Engineer: A lone glutamate sits on a strand of this site, among mostly hydrophobic and aromatic neighbours. The target is the ATP synthase F1 complex delta/epsilon subunit N-terminal domain-containing protein from the Terrabacteria group.

Its sequence is: MIAKIMSLQDGVKTYTDCLAIKIKSEKYNLLIMENHAPLIGEIKGSIEVTTKDNKITLENINGYYLNLNNTFKLMLR

The starting minibinder, our first parent sequence, is: NEEEEEEEDEEFELGIFLGDKVFSITISKTEEKELVNFARRIASKVDHEELKRLKEMLKIAIKWVGGKSKKLKKVLTILLDILDKQ

In silico complex, binder last:
């Protein structure tokens, strides 16, 4: 699946080998993998992007996301 | 007649994560009454600022869906319209 993380400061960062997205908040974790149902949400907390070779963690973020058709998009505020 | 009308009768689930709240709906056939009930359930559980953020989320999501799913785009558009009347 593909992950795109977008911000005004850093532009678009694309991860074409994305295996999983973990969204973490104080009260719940959400794991998004291939073929997950459509999701729309906001995140205040952290996100972990797992690719074939790496795990990338973004902490203390605030943004909106969409997961649709094996593509995860996050717009950071 | 050369009109071809194929409707994909796929059930799909839509999840909405707003703050620490979760709302979901299973969409088998898009009926406005089901979306009205869903919107009212959301509106009954969120405050004004959460509702404002949800509307922003929906506007962005509609743009991101684009042509990738006409059914999802239609659902999100109707939901936004109903919430704007709340």
């Amino acid at each position: 699946m593909i992950a795109k993380i977008m911000s005004l400061q850093d532009g678009v960062k694309t991860y074409t080998d994305c295996l999983a997205i973990k969204i973490k908040s104080e009260k719940y974790n959400l794991l998004i993998m291939e073929n997950h149902a459509p999701l729309i949400g906001e995140i205040k907390g952290s996100i972990e992007v797992t690719t074939k070779d790496n795990k990338i963690t973004l902490e203390n973020i605030n943004g909106y996301y969409l997961n649709l058709n094996n593509t995860f998009k996050l717009m950071l505020r | 007649n050369e009109e071809e009308e194929e409707e994909e009768d796929e059930e799909f689930e839509l999840g909405i994560f707003l703050g620490d709240k979760v709302f979901s709906i299973t969409i088998s056939k898009t009926e406005e009454k089901e979306l009205v009930n869903f919107a009212r359930r959301i509106a009954s559980k969120v405050d004004h600022e959460e509702l404002k953020r949800l509307k922003e989320m929906l506007k962005i999501a509609i743009k991101w869906v684009g042509g990738k799913s006409k059914k999802l785009k239609k659902v999100l558009t109707i939901l936004l319209d109903i919430l704007d009347k709340q």

Analyst: Every structure and binding effect here is predicted by computation, not measured. The binder's first strand pairs with the target backbone at Pro38, Ile40 and that glutamate, Glu42. Its second and third helices cover the adjoining surface.

Engineer: What does Gly15Leu + Met57Thr + Leu58Lys + Trp64Val do to the binder?

Analyst: Computed binding goes far down, and no reliable complex emerges. In the parent, Gly15 pairs with the target strand, Met57 lies across target Ile40 to Glu42, and Trp64 covers a patch including target Met6, Tyr65 and Leu66. Shrinking both helix residues plausibly removes much of that packing, though no swap is isolated.

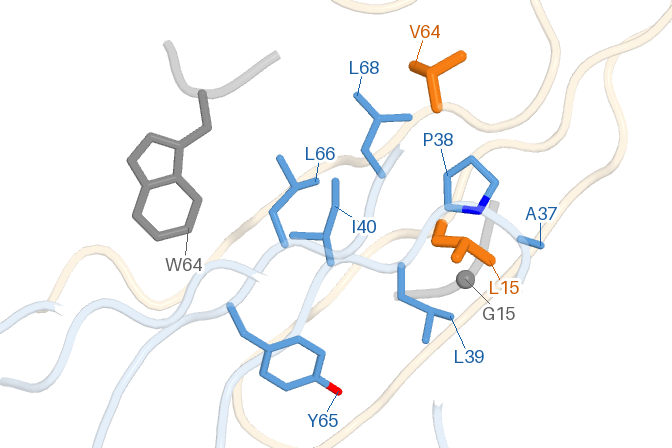
Trp64Val and Gly15Leu are overlaid on the parent pose, with old side chains gray, new ones orange and target residues, including Pro38, Ile40 and Leu66, blue. Each close-up shows one of several predicted models, with close polar atoms joined by dashes; the description keeps to bonds found in a majority of the models.

Engineer: And Arg53Met + Ala61Val, in the second helix?

Analyst: That variant ranks worse. Methionine packs against target Glu42 and Tyr64 but cannot replace arginine's salt bridge to Glu42. Val61 keeps target Ile40 and adds Leu66, so the lost charge pair is the more visible suspect.

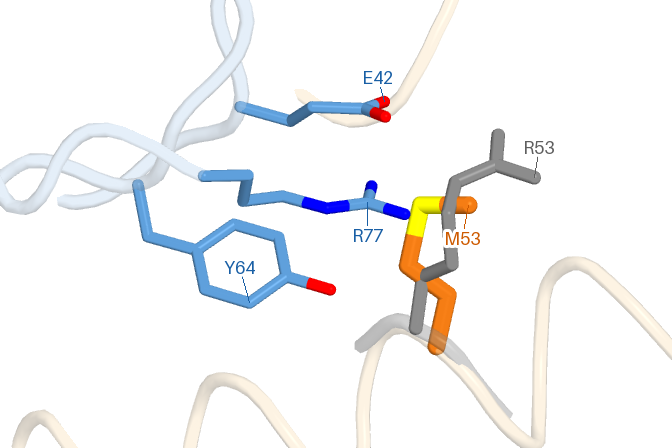
Arg53Met is shown with target Glu42, Tyr64 and Arg77.

Engineer: What about Phe17His + Gly19Arg + Met57Arg + Ala61Glu?

Analyst: The modelled interaction gets much weaker, with no dependable placement. The parent's Phe17 rests on target Tyr28, Leu30 and Leu39, and Gly19's backbone bonds to target Glu42. Met57 and Ala61 both cover target Ile40, where burying new charges is probably costly.

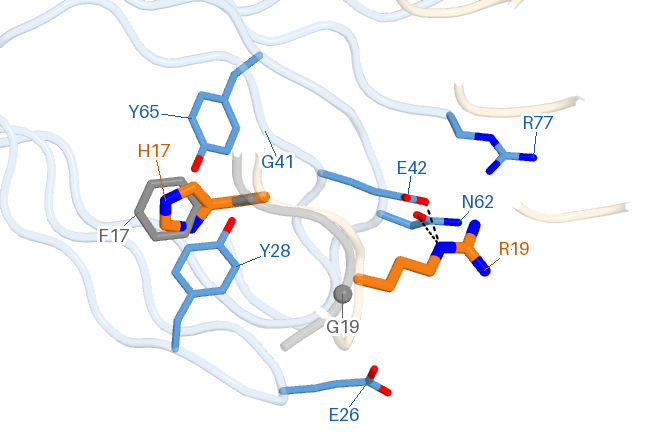
Phe17His and Gly19Arg appear with target Tyr28, Gly41 and Glu42.

Engineer: How does Ile16Arg + Leu18Lys + Asp20Tyr + Leu76Ile fare?

Analyst: It ranks far worse, and the binding mode is unresolved. Originally Asp20 rests against target Lys27 and Leu76 against target Ile40. Ile16 and Leu18 only graze the target, so charges there may instead disturb the binder's own packing.

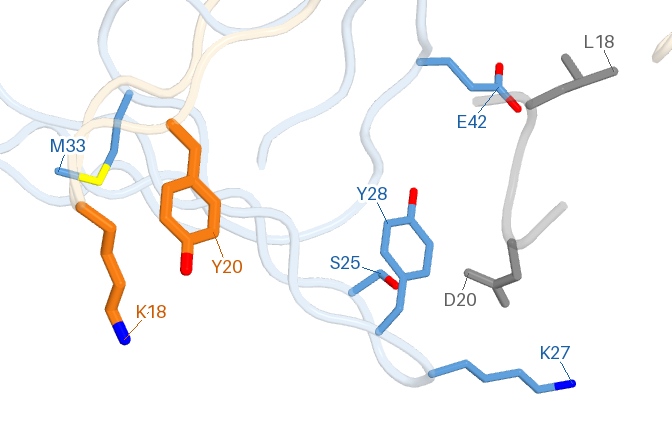
Asp20Tyr and Leu18Lys are overlaid on the parent pose near target Lys27, Tyr28 and Glu42.

Engineer: What happens with Ile16Met + Leu76Thr?

Analyst: Computed binding is about unchanged, so the parent stays. Position 16 still just brushes target Ile40, and the smaller Thr76 largely lets go of it. Binder Ser69 gains target Leu68 while Phe12 loses target Pro38. A large side chain at 76 seems dispensable.

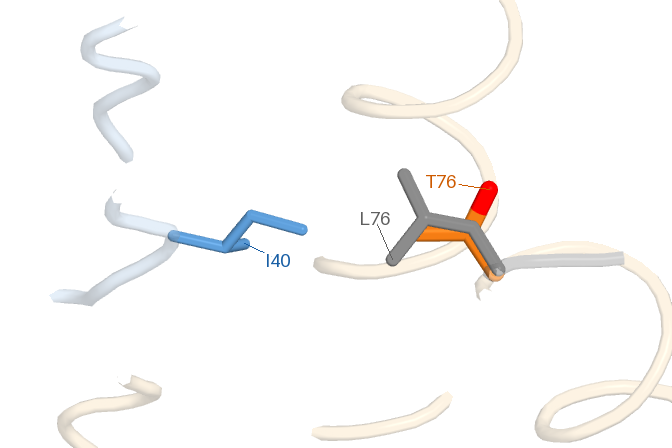
Leu76Thr is shown beside target Ile40.

Engineer: And Ile16Leu + Leu18Ile?

Analyst: It ranks about level and is not kept. The new isomers pack more closely on target Ile40 and Glu42, respectively, while target Tyr64 trades binder Trp64 for Arg53. Closer contact brings no clear gain.

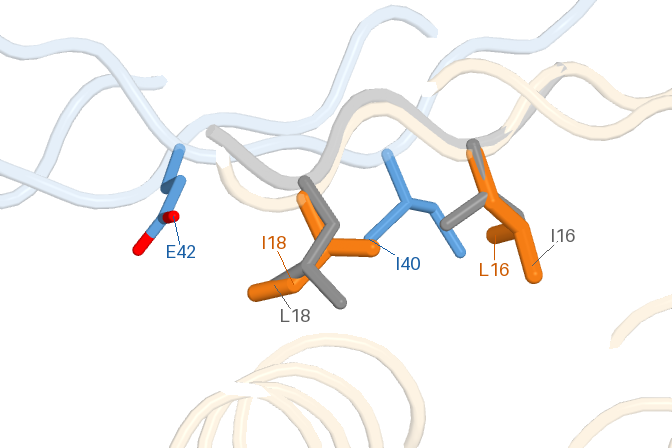
Leu18Ile and Ile16Leu appear with target Ile40 and Glu42.

Engineer: What comes of Leu18Phe + Gly19His?

Analyst: The modelled interaction gets weaker. Phe18 now packs on target Glu42, and His19 hydrogen-bonds to it, as glycine's backbone did. The contacts don't explain the decline, though the loop may need glycine's flexibility.

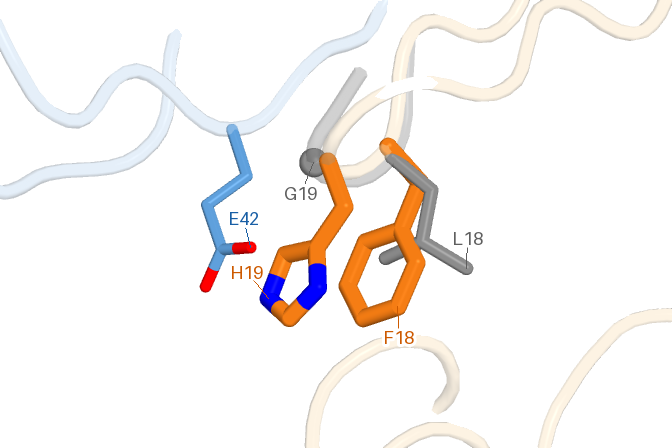
Gly19His and Leu18Phe are shown with target Glu42.

Engineer: How about Phe12Leu + Ile16Leu + Asp20Ser + Arg53Lys?

Analyst: Computed binding goes down. Leu16 packs on target Ile40, and Ser20 still meets target Lys27, though without a complementary charge. Leu12 scarcely reaches target Pro38, and Lys53 keeps the salt bridge to target Glu42 but loses arginine's packing there. Several small losses may add up.

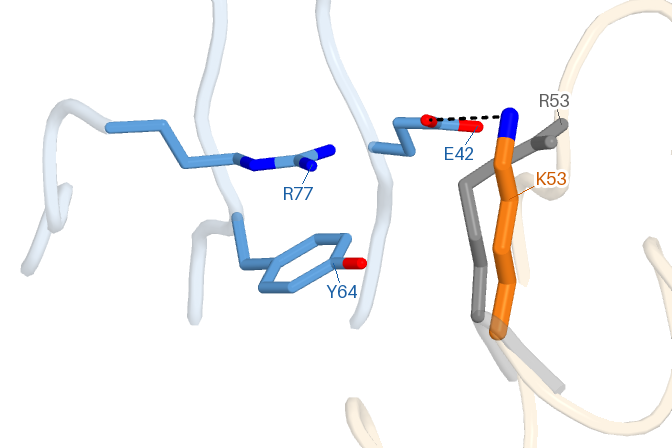
Arg53Lys appears with target Glu42, Tyr64 and Arg77.

Engineer: What does Gly15Thr + Leu76Ala give?

Analyst: It ranks better and becomes the parent sequence. Thr15 keeps the backbone bonds to target Pro38 and Ile40 and adds packing on target Leu39, while Ala76 gives up Ile40. Elsewhere, binder Glu13 and Ser69 gain target Ala37 and Leu68, and Phe12 loses Pro38. Threonine suits strands, making it a plausible but unisolated cause.

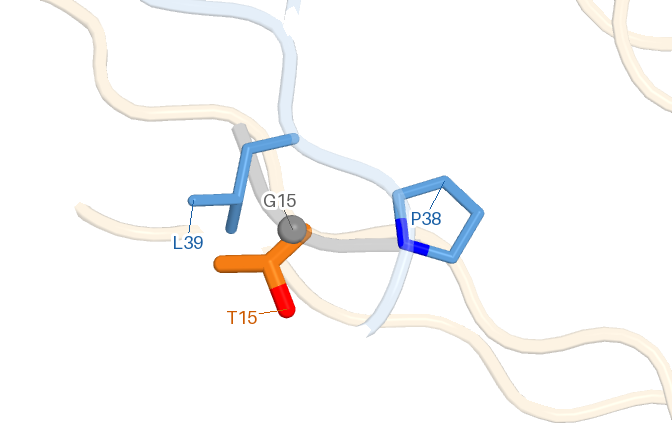
Gly15Thr is shown with target Pro38 and Leu39.

Engineer: On that parent, what about Val65Leu + Lys68His?

Analyst: Computed binding goes down. Leu65 reaches target Leu66 as well as Leu68, but His68 loses the backbone bond to target Asn69, and binder Glu13 leaves target Ala37. Removing the like charge near target Lys73 is apparently not enough to compensate.

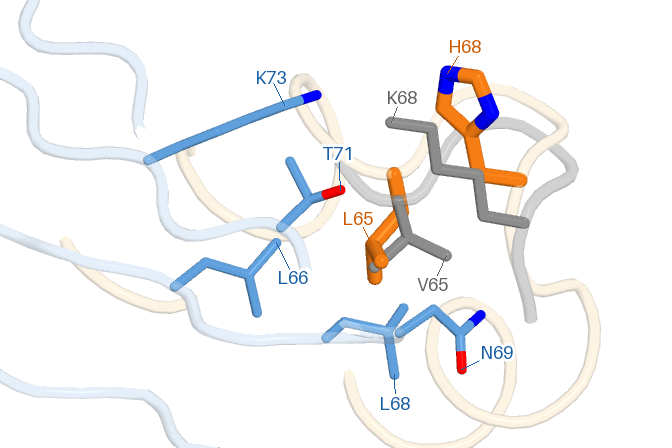
Val65Leu and Lys68His appear with target Leu66, Leu68, Asn69 and Lys73.

Engineer: And Glu6Arg + Thr15Ser + Arg53Thr + Ile60Ala?

Analyst: This one ranks worse. Ser15 keeps the strand pairing but, lacking threonine's methyl, loses target Leu39. Thr53 exchanges the salt bridge for packing on target Tyr64, which Ala60 no longer reaches. Position 6 drops a faint contact with target Asn69. The three shortened side chains could each contribute.

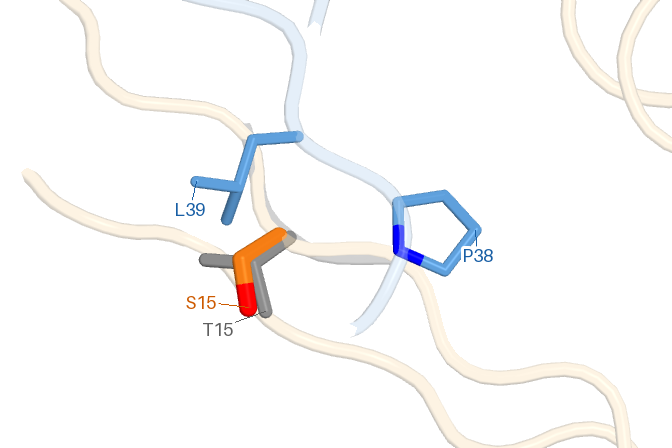
Thr15Ser is shown with target Pro38 and Leu39.

Engineer: Where does Glu13Ala + Ile16Thr + Leu18Ala + Ala61Ile land?

Analyst: It ranks far worse, without a trustworthy docked structure. In the parent, Glu13 touches target Ala37 and Ala61 sits against target Ile40. Isoleucine may crowd that spot, and trimming positions 16 and 18 may loosen the binder's fold.

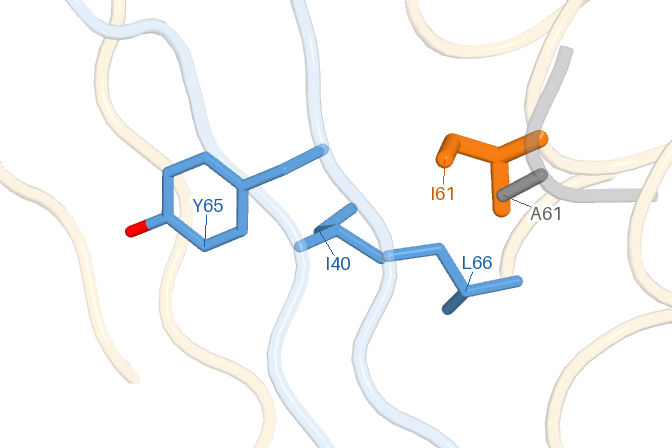
Ala61Ile appears with target Ile40, Tyr65 and Leu66.

Engineer: What about Phe17Lys + Lys33Gln + Ile60Val + Trp64Met?

Analyst: The modelled interaction holds about steady, and the parent stays. Lys17 keeps phenylalanine's packing partners, presumably through its carbon chain, but loses the backbone bond to target Glu42. Met64 retains target Met6, Tyr65, Leu66 and Lys73 while releasing Tyr64, Leu74 and Met75. Val60 covers target Tyr64 and Met75, and position 33 stays off the interface. Neither aromatic ring appears essential.

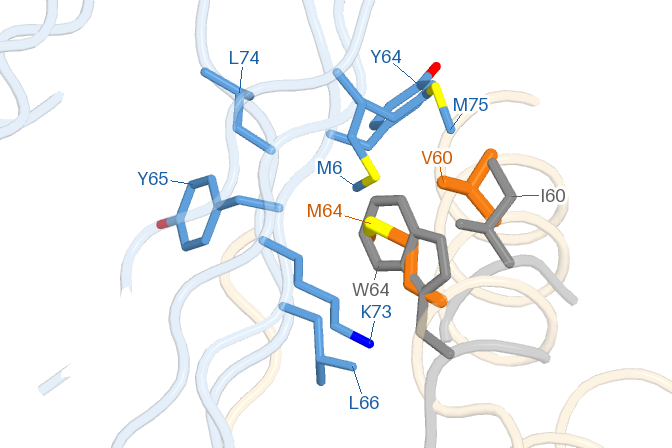
Trp64Met and Ile60Val are shown with target Met6, Tyr64, Leu66 and Met75.

Engineer: And Glu13Pro + Phe17Arg + Trp64Met + Val75Ile?

Analyst: Computed binding goes up, making this the parent sequence. Arg17 packs on target Tyr28, Leu30 and Leu39 and keeps the backbone bonds to both Ile40 and Glu42. Met64 again covers a smaller patch than tryptophan, Pro13 only skims target Ala37 and Pro38, and Ile75 makes no lasting contact. Binder Phe12 regains Pro38. Arginine's long, flat-tipped side chain may suit the tyrosine, but the contacts don't single out a cause.

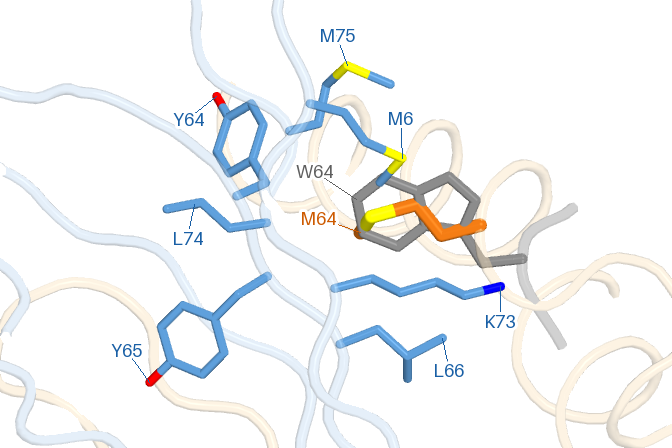
Trp64Met appears with target Met6, Tyr65, Leu66 and Lys73.

Engineer: What does Leu14Val + Glu56Met + Ile60Arg + Leu72His do?

Analyst: The modelled interaction gets far weaker. Val14 loses target Ile40 and most of its hold on Pro38. Met56 and Arg60 keep their predecessors' partners around target Tyr64, and polar His72 meets target Pro38 as well as Leu68. Binder Phe12 loses Pro38 and Arg17 its backbone bond to target Glu42, suggesting a loosened strand despite some new packing elsewhere.

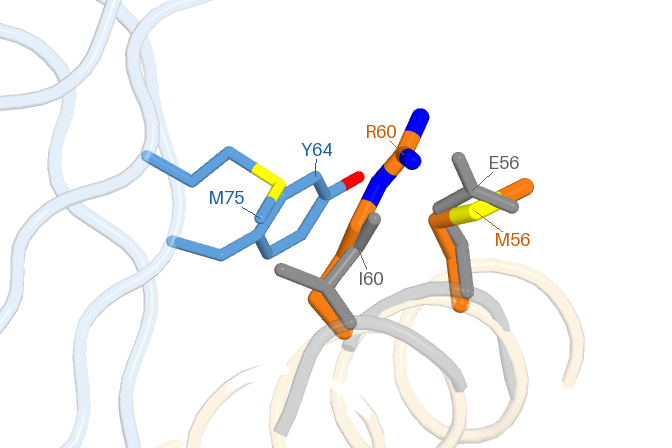
Ile60Arg and Glu56Met are shown with target Tyr64 and Met75.

Engineer: And Glu7Ser + Lys68Glu?

Analyst: The ranking hardly moves, so neither swap is kept. Position 7 stays clear of the target. Lys68 only grazes target Asn69 in this parent, whereas Glu68 forms a salt bridge with target Lys73. Water may screen that pair too well for it to matter.

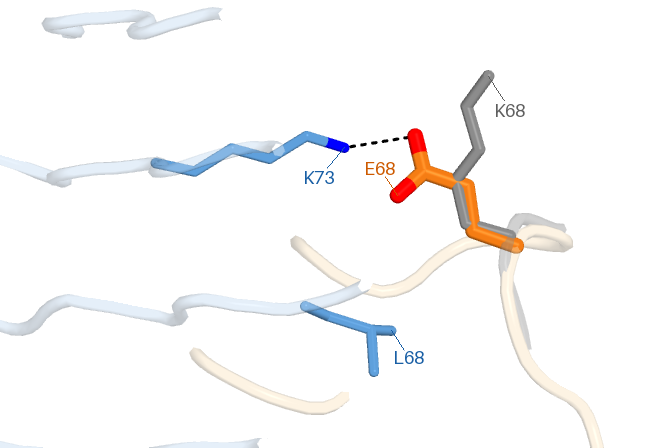
Lys68Glu appears with target Leu68 and Lys73.

Engineer: Which design is best overall?

Analyst: The one carrying Glu13Pro + Gly15Thr + Phe17Arg + Trp64Met + Val75Ile + Leu76Ala. It ranks far better than the start, and its interface is predicted with confidence.

Its sequence is: NEEEEEEEDEEFPLTIRLGDKVFSITISKTEEKELVNFARRIASKVDHEELKRLKEMLKIAIKMVGGKSKKLKKIATILLDILDKQ

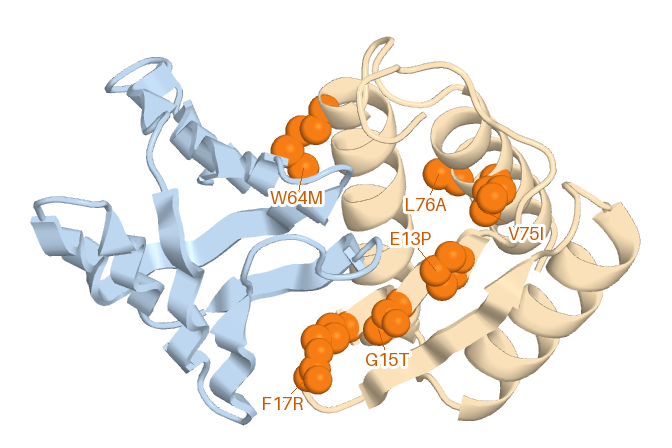
The final complex shows the target in pale blue, the binder in pale orange and side chains differing from the start as orange spheres.

Engineer: So what does this target want from a binder?

Analyst: The predictions favor a strand whose positions 15 and 17 pair with the target backbone at Pro38, Ile40 and Glu42. Threonine at 15 adds packing on target Leu39, and a long side chain at 17, arginine in the best design, covers target Tyr28 and Leu30. Binder Phe12 and Leu14 supply hydrophobic cover for target Pro38.

From the helices, they favor Arg53 opposite target Glu42, Met57 and a small Ala61 over target Ile40, and an aliphatic residue at 60 against target Tyr64. Methionine at 64 suffices for the patch around target Met6 and Leu66, with binder Val65 and Leu72 on target Leu66 and Leu68.

Because the swaps come in groups, the cautions are inferences: avoid charges over target Ile40, charged or small residues at binder 16 and 18, bulk at 19 or 61, and a shorter side chain at 14. An added contact, even a salt bridge, need not raise computed binding.